Side-chain substitutions in a nanobody designed against PncC

A protein surface that mixes charged side chains, exposed backbone and small apolar patches poses a chemical problem: a binder must replace the water around the polar groups with suitable partners while also covering the nonpolar ones. The site examined here, on the bacterial nicotinamide-nucleotide amidohydrolase PncC, was of this kind, and the binder was a 124-residue nanobody. All structures and binding outcomes were predicted by computation, and none was measured.

Target sequence: MKSLVPKIADALLARRWTLATAESCTGGMIGAALTDLSGSSAWYLGGVIAYANSVKMKLLHVLEATLDAHGAVSPETARAMAQGIAQAVGADCAIAVTGIAGPTGGTPEKPVGLVYIATTTPTGINVQAYHFDGSRAAIRSTATRAACQQLLDHLHSPPATT

Starting nanobody: QVQLQESGGGLVQAGGSLRLSCTVSGRLDDDDDLGWFRQAAGKGREFVAAMEWDGDVTYHTDSVKGRFTISKDSAKNTMYLQMNSLKPEDTAVYYCAHGRFVHRRSDEEEYKNWGQGTQVTVSS

In silico complex, binder last:
């Protein structure tokens, strides 16, 4: 994190882009990591901890149909959360995270450790599935680090359409 | 260019204790992960424990929970595995391993640098 966040900040500042976060299973850990860097108010606008589905719908405008069809832990919900937070606060970029930190709450189809991370920039949206292992604390910490790494990779990638 | 050197292996009676050390060359930060793996004769290499170097994350495989404790000394650039209540089934070559941004700490394929191993033998 200490090496990732300064690189994210540099990439955002070079483009004059701002960032917002929508977090579920990470519980605000991404926002905490980003704001640990002095001067982050220049590029980080804020975020929502959307732990309940009602918060995803009310604050991030995730459709009830999306949650009914795909569940809260899905690429569709992660995408909607990222788009929702960017729109809600007027950010150019967003990170959204939804997943199952455990130790309970998994199923055979969606096991403990399954986390979807969506990143969006003006050049497009990336959604990736991760399967982390370890304790609840390990899954949450590793998801936080992976979310920041995914955003940095997205910021460094050539424009990808669609 | 991270290099790893294990030490502290040996022969011990069942119920005894050993502490393994892994000394790391090179600079480590909170994006670095270190792990302990072991390989019994004729078997595949299996995960024992892992930690985020300068973070709060630790993780142990179930068969060693409550008996083994992973820790570090940042000033010496050294990771430890304290092994208590040793059983003959713990007999193996123990390896330390290093990776960056590891997602699945139990997955040996995510670790890029490995020590040469240290033998632990637990007699009954």
């Amino acid at each position: 994190m200490k090496s990732l966040v300064p690189k994210i900040a540099d990439a955002l500042l070079a483009r004059r882009w701002t960032l917002a976060t929508a977090e579920s299973c990470t519980g605000g850990m991404i926002g905490a990591a980003l704001t640990d860097l002095s001067g982050s108010s220049a590029w980080y606008l804020g975020g929502v901890i959307a732990y309940a589905n009602s918060v995803k719908m009310k604050l991030l405008h995730v459709l009830e149909a999306t949650l009914d069809a795909h569940g809260a832990v899905s690429p569709e919900t992660a995408r909607a959360m990222a788009q929702g937070i960017a729109q809600a606060v007027g950010a150019d970029c967003a990170i959204a995270v939804t997943g199952i930190a455990g130790p309970t709450g998994g199923t055979p189809e969606k096991p403990v450790g399954l986390v979807y991370i969506a990143t969006t920039t003006p050049t497009g949206i990336n959604v990736q599935a991760y399967h982390f292992d370890g304790s609840r604390a390990a899954i949450r910490s590793t998801a936080t680090r992976a979310a920041c790494q995914q955003l940095l990779d997205h910021l460094h990638s050539p424009p990808a359409t669609t | 260019q991270v290099q790893l050197q294990e030490s502290g292996g040996g022969l011990v009676q069942a119920g005894g204790s050993l502490r393994l050390s892994c000394t790391v060359s090179g600079r480590l930060d909170d994006d670095d992960d270190l792990g302990w793996f072991r390989q019994a004769a004729g078997k595949g290499r299996e995960f024992v424990a892992a930690m985020e170097w300068d973070g709060d994350v630790t993780y142990h495989t179930d068969s060693v929970k409550g008996r083994f404790t992973i820790s570090k000394d940042s000033a010496k650039n050294t990771m430890y595995l304290q092994m208590n209540s040793l059983k003959p089934e713990d007999t193996a070559v123990y390896y330390c391993a290093h990776g960056r941004f590891v997602h699945r700490r139990s997955d040996e394929e995510e670790y890029k640098n490995w020590g040469q191993g240290t033998q632990v033998t637990v007699s009954s």

Residues were numbered sequentially along each chain, without an antibody numbering scheme. The site comprised the target's N-terminus (M1 to L4), a strand and loop (Y130 to S135), and a helix (A137 to Q149). In the starting model, the nanobody's CDR1 hydrogen-bonded to the N-terminus and formed a salt bridge from D33 to target R145. CDR2 rested against target G134 and A138, while CDR3 ran along the strand and loop and also touched the helix. Each mutant was made from, and compared with, the best design up to that point, called the incumbent. All substitutions were in the nanobody.

Against the target, the CDR3 mutant F101I/H103Y/R105L was predicted to perform better than the starting design, and it became the incumbent. I101 still lay against target R145 but lacked the phenylalanine's contact with L4. Y103 covered target Y130 and F132, as the histidine had, and also reached A146. L105 kept the backbone hydrogen bond to target D133, while losing both the arginine's hydrogen bond to T142 and its positive charge close to R145. Elsewhere, nanobody D30 and E52 gained contacts with R145, V102 lost its backbone hydrogen bond to that residue, and D54 formed a salt bridge with target K2. Relief of charge repulsion and broader aromatic packing were both plausible benefits, but their contributions could not be separated.

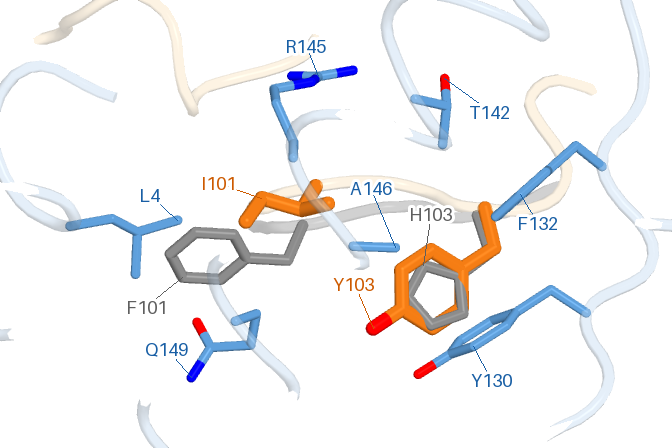
H103Y and F101I are shown near target L4, Y130, F132, R145 and A146, with old side chains in gray, new ones in orange and target residues in blue. The close-ups each come from a single predicted structure, whose polar contacts are dashed; the discussion ignores those that don't recur across predictions.

E52D, in CDR2, was expected to weaken the complex, and the incumbent was retained. The glutamate had hydrogen-bonded to target S141, packed against R145 and formed a salt bridge with it. Aspartate only grazed these residues, and nanobody D30 lost its backbone hydrogen bond to R145. Because aspartate carries the same charge on a chain one methylene shorter, the result suggested that reach mattered here.

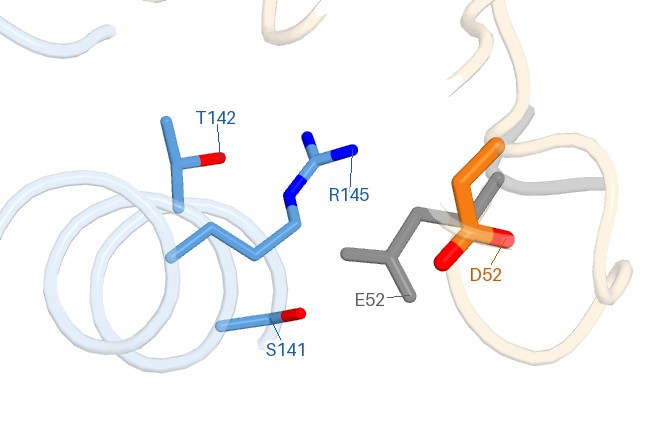
E52D is shown with target S141, T142 and R145.

According to the prediction, D31G/E108P bound better than the incumbent, and both substitutions were carried forward. In CDR1, D31 had hydrogen-bonded to the backbone of target M1 and to S3, and had packed against L4. Glycine made only glancing contact with S3 and R145, but the neighbouring D30 acquired hydrogen bonds to the backbone and side chain of S3. Position 108, in CDR3, had no persistent target contact as either residue. The salt bridge from nanobody D54 to K2 and the contact from Y103 to A146 disappeared. Glycine might have let CDR1 settle differently, or proline might have stiffened CDR3, but neither was tested alone.

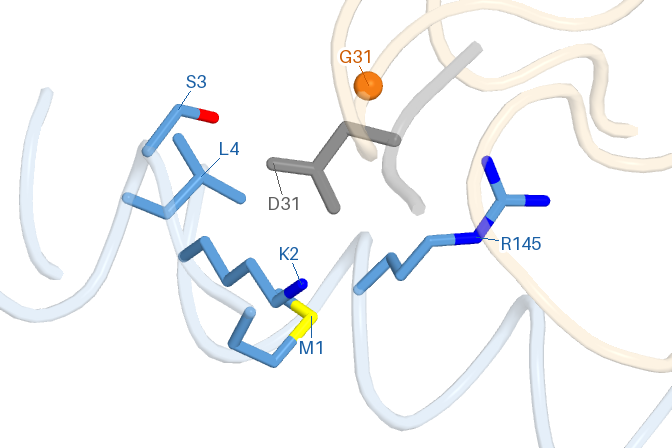
D31G is shown with target M1 to L4 and R145.

The D30Y/E52S/I101D mutant was predicted to perform far worse than the incumbent and was discarded. It could not be placed reliably on the target, so its contacts were unknown. The substitutions removed the CDR1 aspartate that had hydrogen-bonded to the backbone of target M1, K2 and S3, removed the CDR2 glutamate paired with R145, and put a charge where CDR3 had offered R145 an apolar surface. Any of these changes could have contributed.

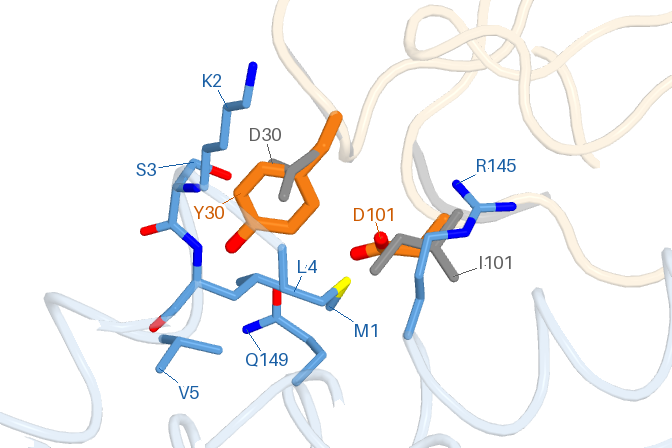
D30Y and I101D are shown near target M1 to V5, R145 and Q149, with the mutant superimposed on the earlier design's pose.

D54L/V57A/L105T was expected to weaken the complex greatly and was not kept. Here too, no dependable binding geometry emerged. In the incumbent, CDR2 residue D54 had only brushed target K2, V57 had packed against A138, and CDR3 residue L105 had bonded to D133 through its backbone. Trimming valine to alanine might have uncovered A138, and a β-branched threonine might have disturbed the CDR3 backbone, but the cause remained unresolved.

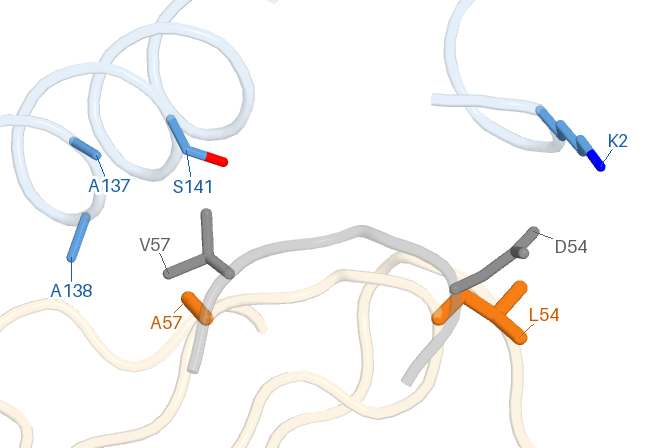
V57A and D54L are shown with target K2, A137, A138 and S141.

According to the prediction, E52S alone bound far worse than the incumbent, which stayed in place. The short, neutral serine scarcely reached target R145 and replaced neither the glutamate's salt bridge nor its hydrogen bond to S141. Nanobody Y103 regained contact with A146 but lost its main-chain hydrogen bond with target D133. The penalty exceeded that of aspartate, suggesting that both charge and length counted. This substitution could by itself have accounted for much of the decline in D30Y/E52S/I101D.

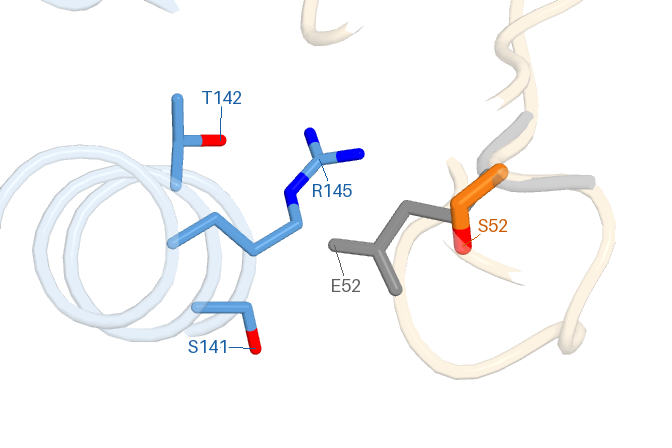
E52S is shown with target S141, T142 and R145.

Against the target, the CDR1 mutant D33E was computed to perform far worse than the incumbent and was set aside. Glutamate preserved the aspartate's salt bridge with target R145. However, nanobody I101 no longer packed against that arginine, while Y103 touched A146. The extra methylene may have upset the arrangement around R145, although these modest changes did not fully explain so large a penalty.

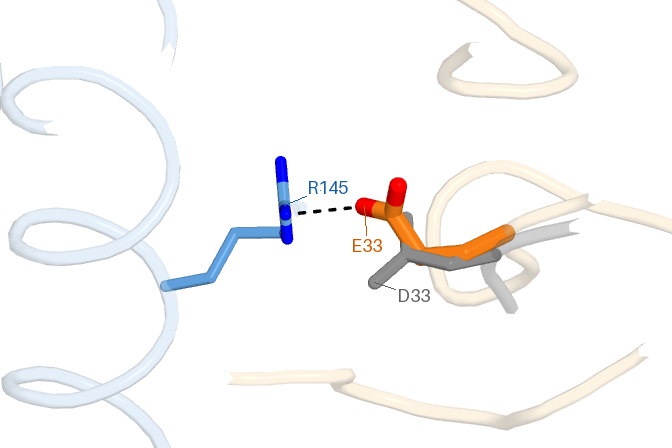
D33E is shown with target R145.

D30W/E52Y was expected to weaken the complex severely, and the incumbent was unchanged. W30 lay against target S3, L4 and R145, but made none of the aspartate's hydrogen bonds to the N-terminus. Y52 packed against R145 and hydrogen-bonded to T142, giving up the salt bridge and the bond to S141. In CDR3, R104 gained a hydrogen bond to the backbone of target H131, and Y103 gained contact with A146 while losing its main-chain bond with D133. The new aromatic contacts apparently did not compensate for the paired loss of carboxylates.

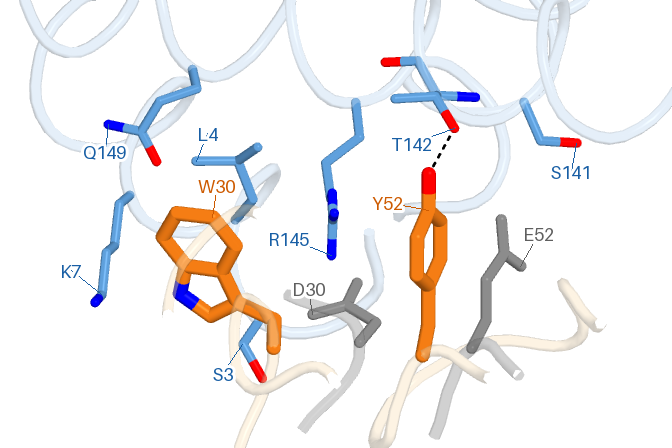
D30W and E52Y are shown with target S3, L4, S141, T142 and R145.

According to the prediction, D29F, in CDR1, bound far worse than the incumbent, and it was dropped. The aspartate had simply rested against target S3, and the mutant yielded no trustworthy pose. That modest contact did not explain the loss, though a bulky ring might have distorted the loop beside D30.

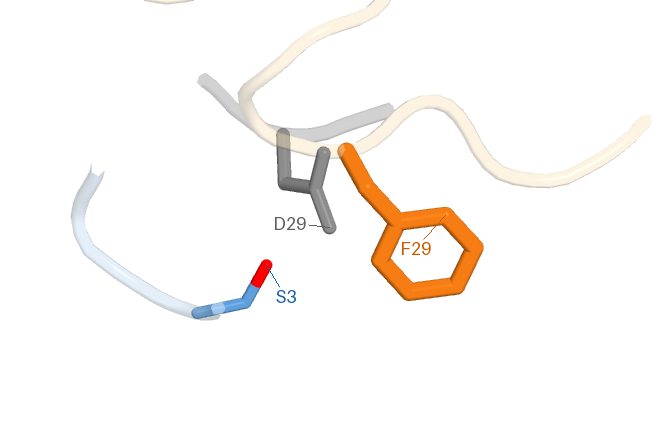
D29F is shown with target S3.

The CDR3 mutant V102L was predicted to perform far worse than the incumbent and was not adopted. Valine had made only marginal contact with target T142, and the position of the mutant on the target was uncertain. The contacts offered no explanation. One possibility was that the compact, β-branched valine supported the loop conformation that presented I101 and Y103.

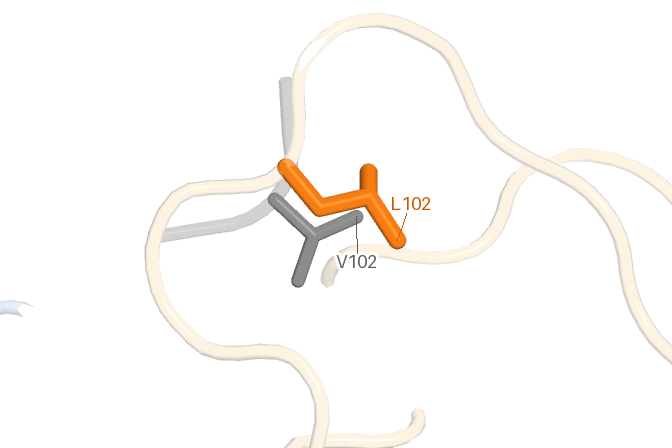
V102L is shown, with no target residue close enough to be drawn.

I101F, which restored the starting residue in CDR3, was expected to weaken the complex markedly, so isoleucine was retained. Phenylalanine packed against target R145, as isoleucine had, and also against Q149. Meanwhile, nanobody E52 lost its hydrogen bond to S141, and D30 traded packing on target K2 for a hydrogen bond to the L4 backbone. The larger ring may have shifted neighbouring interactions. This reversion supported a preference for isoleucine, at least in the incumbent's background.

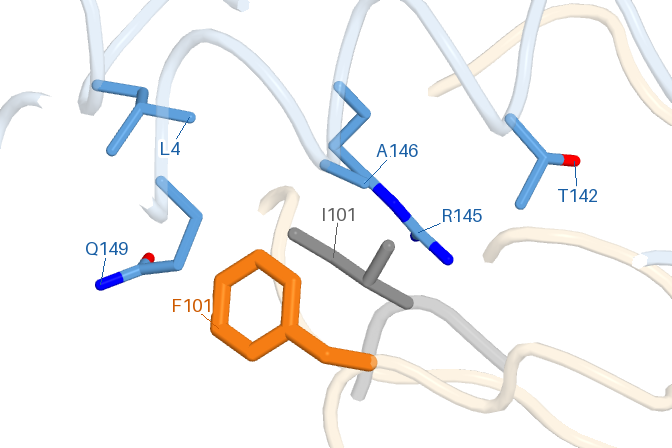
I101F is shown with target L4, T142, R145, A146 and Q149.

According to the prediction, D29E/S106A bound far worse than the incumbent, and neither substitution was kept. In CDR1, the longer E29 largely lost the aspartate's contact with target S3. In CDR3, A106 retained the backbone hydrogen bond to target D133 but lacked the hydroxyl through which serine had also bonded to it. Leaving that carboxylate without its partner was a plausible cost, although the effect of D29E could not be excluded.

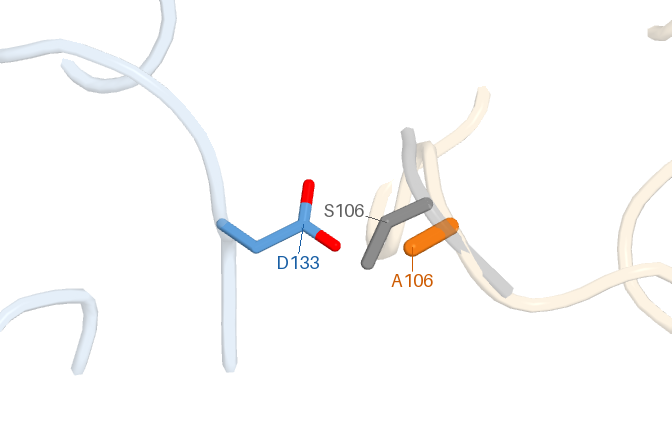
S106A is shown with target D133.

Against the target, the CDR3 mutant Y103R was computed to perform far worse than the incumbent and was discarded. Arginine still lay against target Y130 and F132, but the main-chain hydrogen bond with D133 was lost. A flexible, charged side chain probably fitted this aromatic patch less well than tyrosine and held the adjoining backbone less firmly.

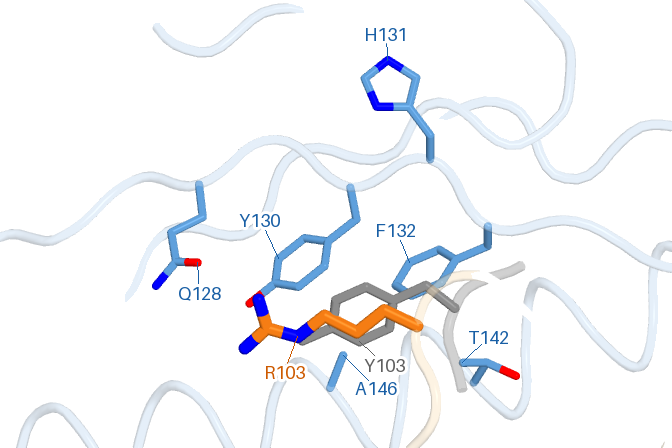
Y103R is shown with target Y130, H131, F132, T142 and A146.

G31T, in CDR1, was expected to strengthen the complex, and this mutant became the incumbent. Whereas glycine had only skimmed target S3 and R145, threonine packed against L4. Nanobody R100 also gained a hydrogen bond to target Q149, while D30 lost its packing on K2. Threonine's methyl group may have suited the apolar leucine, covering it without restoring the charge of the original aspartate.

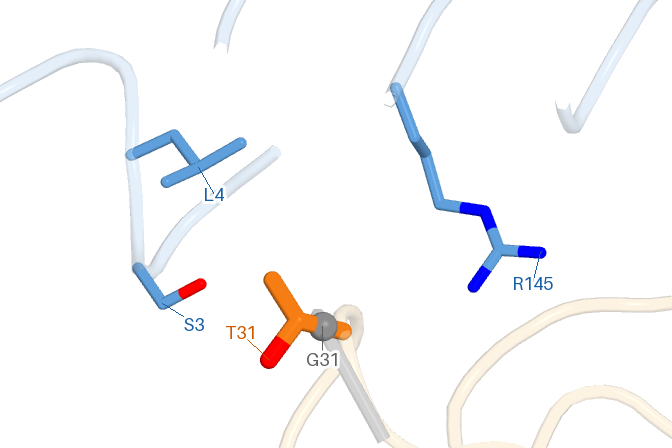
G31T is shown with target S3, L4 and R145.

According to the prediction, E52K bound far worse than the incumbent, and glutamate was retained. Lysine packed against target S141 and T142 and hydrogen-bonded to T142, but it replaced the salt bridge with a positive charge beside R145. Contacts also shifted for nanobody D29, Y59, V102 and Y103, and R100 lost its bond to target Q149. Charge repulsion was the likely cause. Together with the other mutants at position 52, this suggested that neither length nor negative charge sufficed alone.

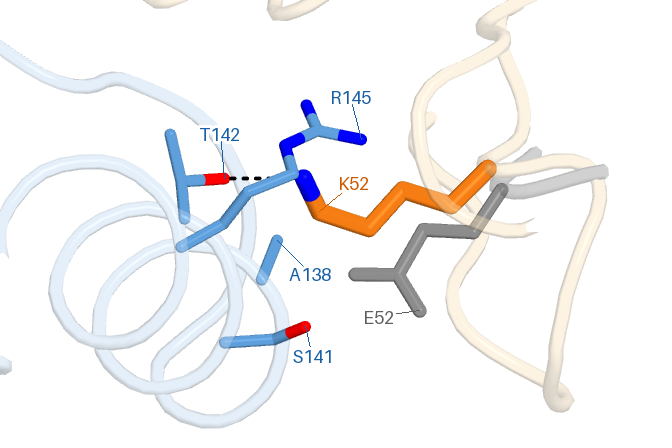
E52K is shown with target A138, S141, T142 and R145.

The best design overall carried D31T (reached through glycine), F101I, H103Y, R105L and E108P. It was predicted to bind far better than the starting nanobody, and its interface was modelled with confidence.

Final nanobody: QVQLQESGGGLVQAGGSLRLSCTVSGRLDDTDDLGWFRQAAGKGREFVAAMEWDGDVTYHTDSVKGRFTISKDSAKNTMYLQMNSLKPEDTAVYYCAHGRIVYRLSDPEEYKNWGQGTQVTVSS

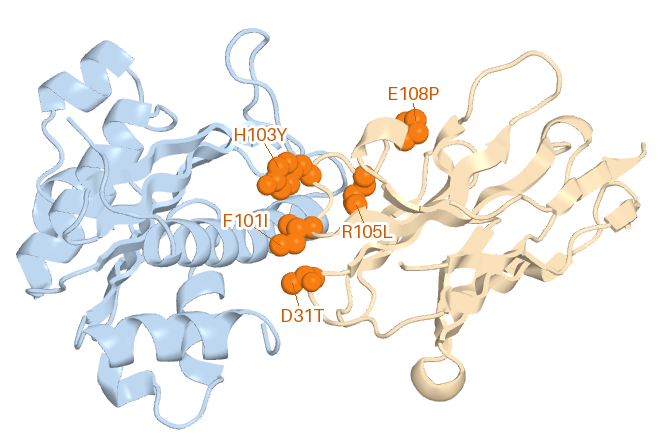
The whole final complex is shown with the target in pale blue, the nanobody in pale orange and side chains that differ from the start as orange spheres.

Taken together, the predictions favored a binder organized around target R145, with carboxylates of the appropriate length, aspartate at 33 and glutamate at 52, and an isoleucine at 101 packed alongside. At the target's N-terminus, they favored threonine at 31 against L4, next to D29 and the hydrogen-bonding D30. Along the strand and loop, they favored tyrosine at 103 over target Y130 and F132, with CDR3 backbone bonds to D133. Nanobody V57 on target A138, Y59 on G134 and S135, R100 on Q149, and R104 on H131 and D133 completed the modelled interface. The preferences for D30, V57, L105 and the S106 hydroxyl rested only on combined mutants, and the value of P108 was not isolated. The predictions disfavored positive charge at 52 or 103, changes in the length of the acids paired with R145, and bulkier residues at 29, 101 or 102, even where the existing side chain hardly touched the target.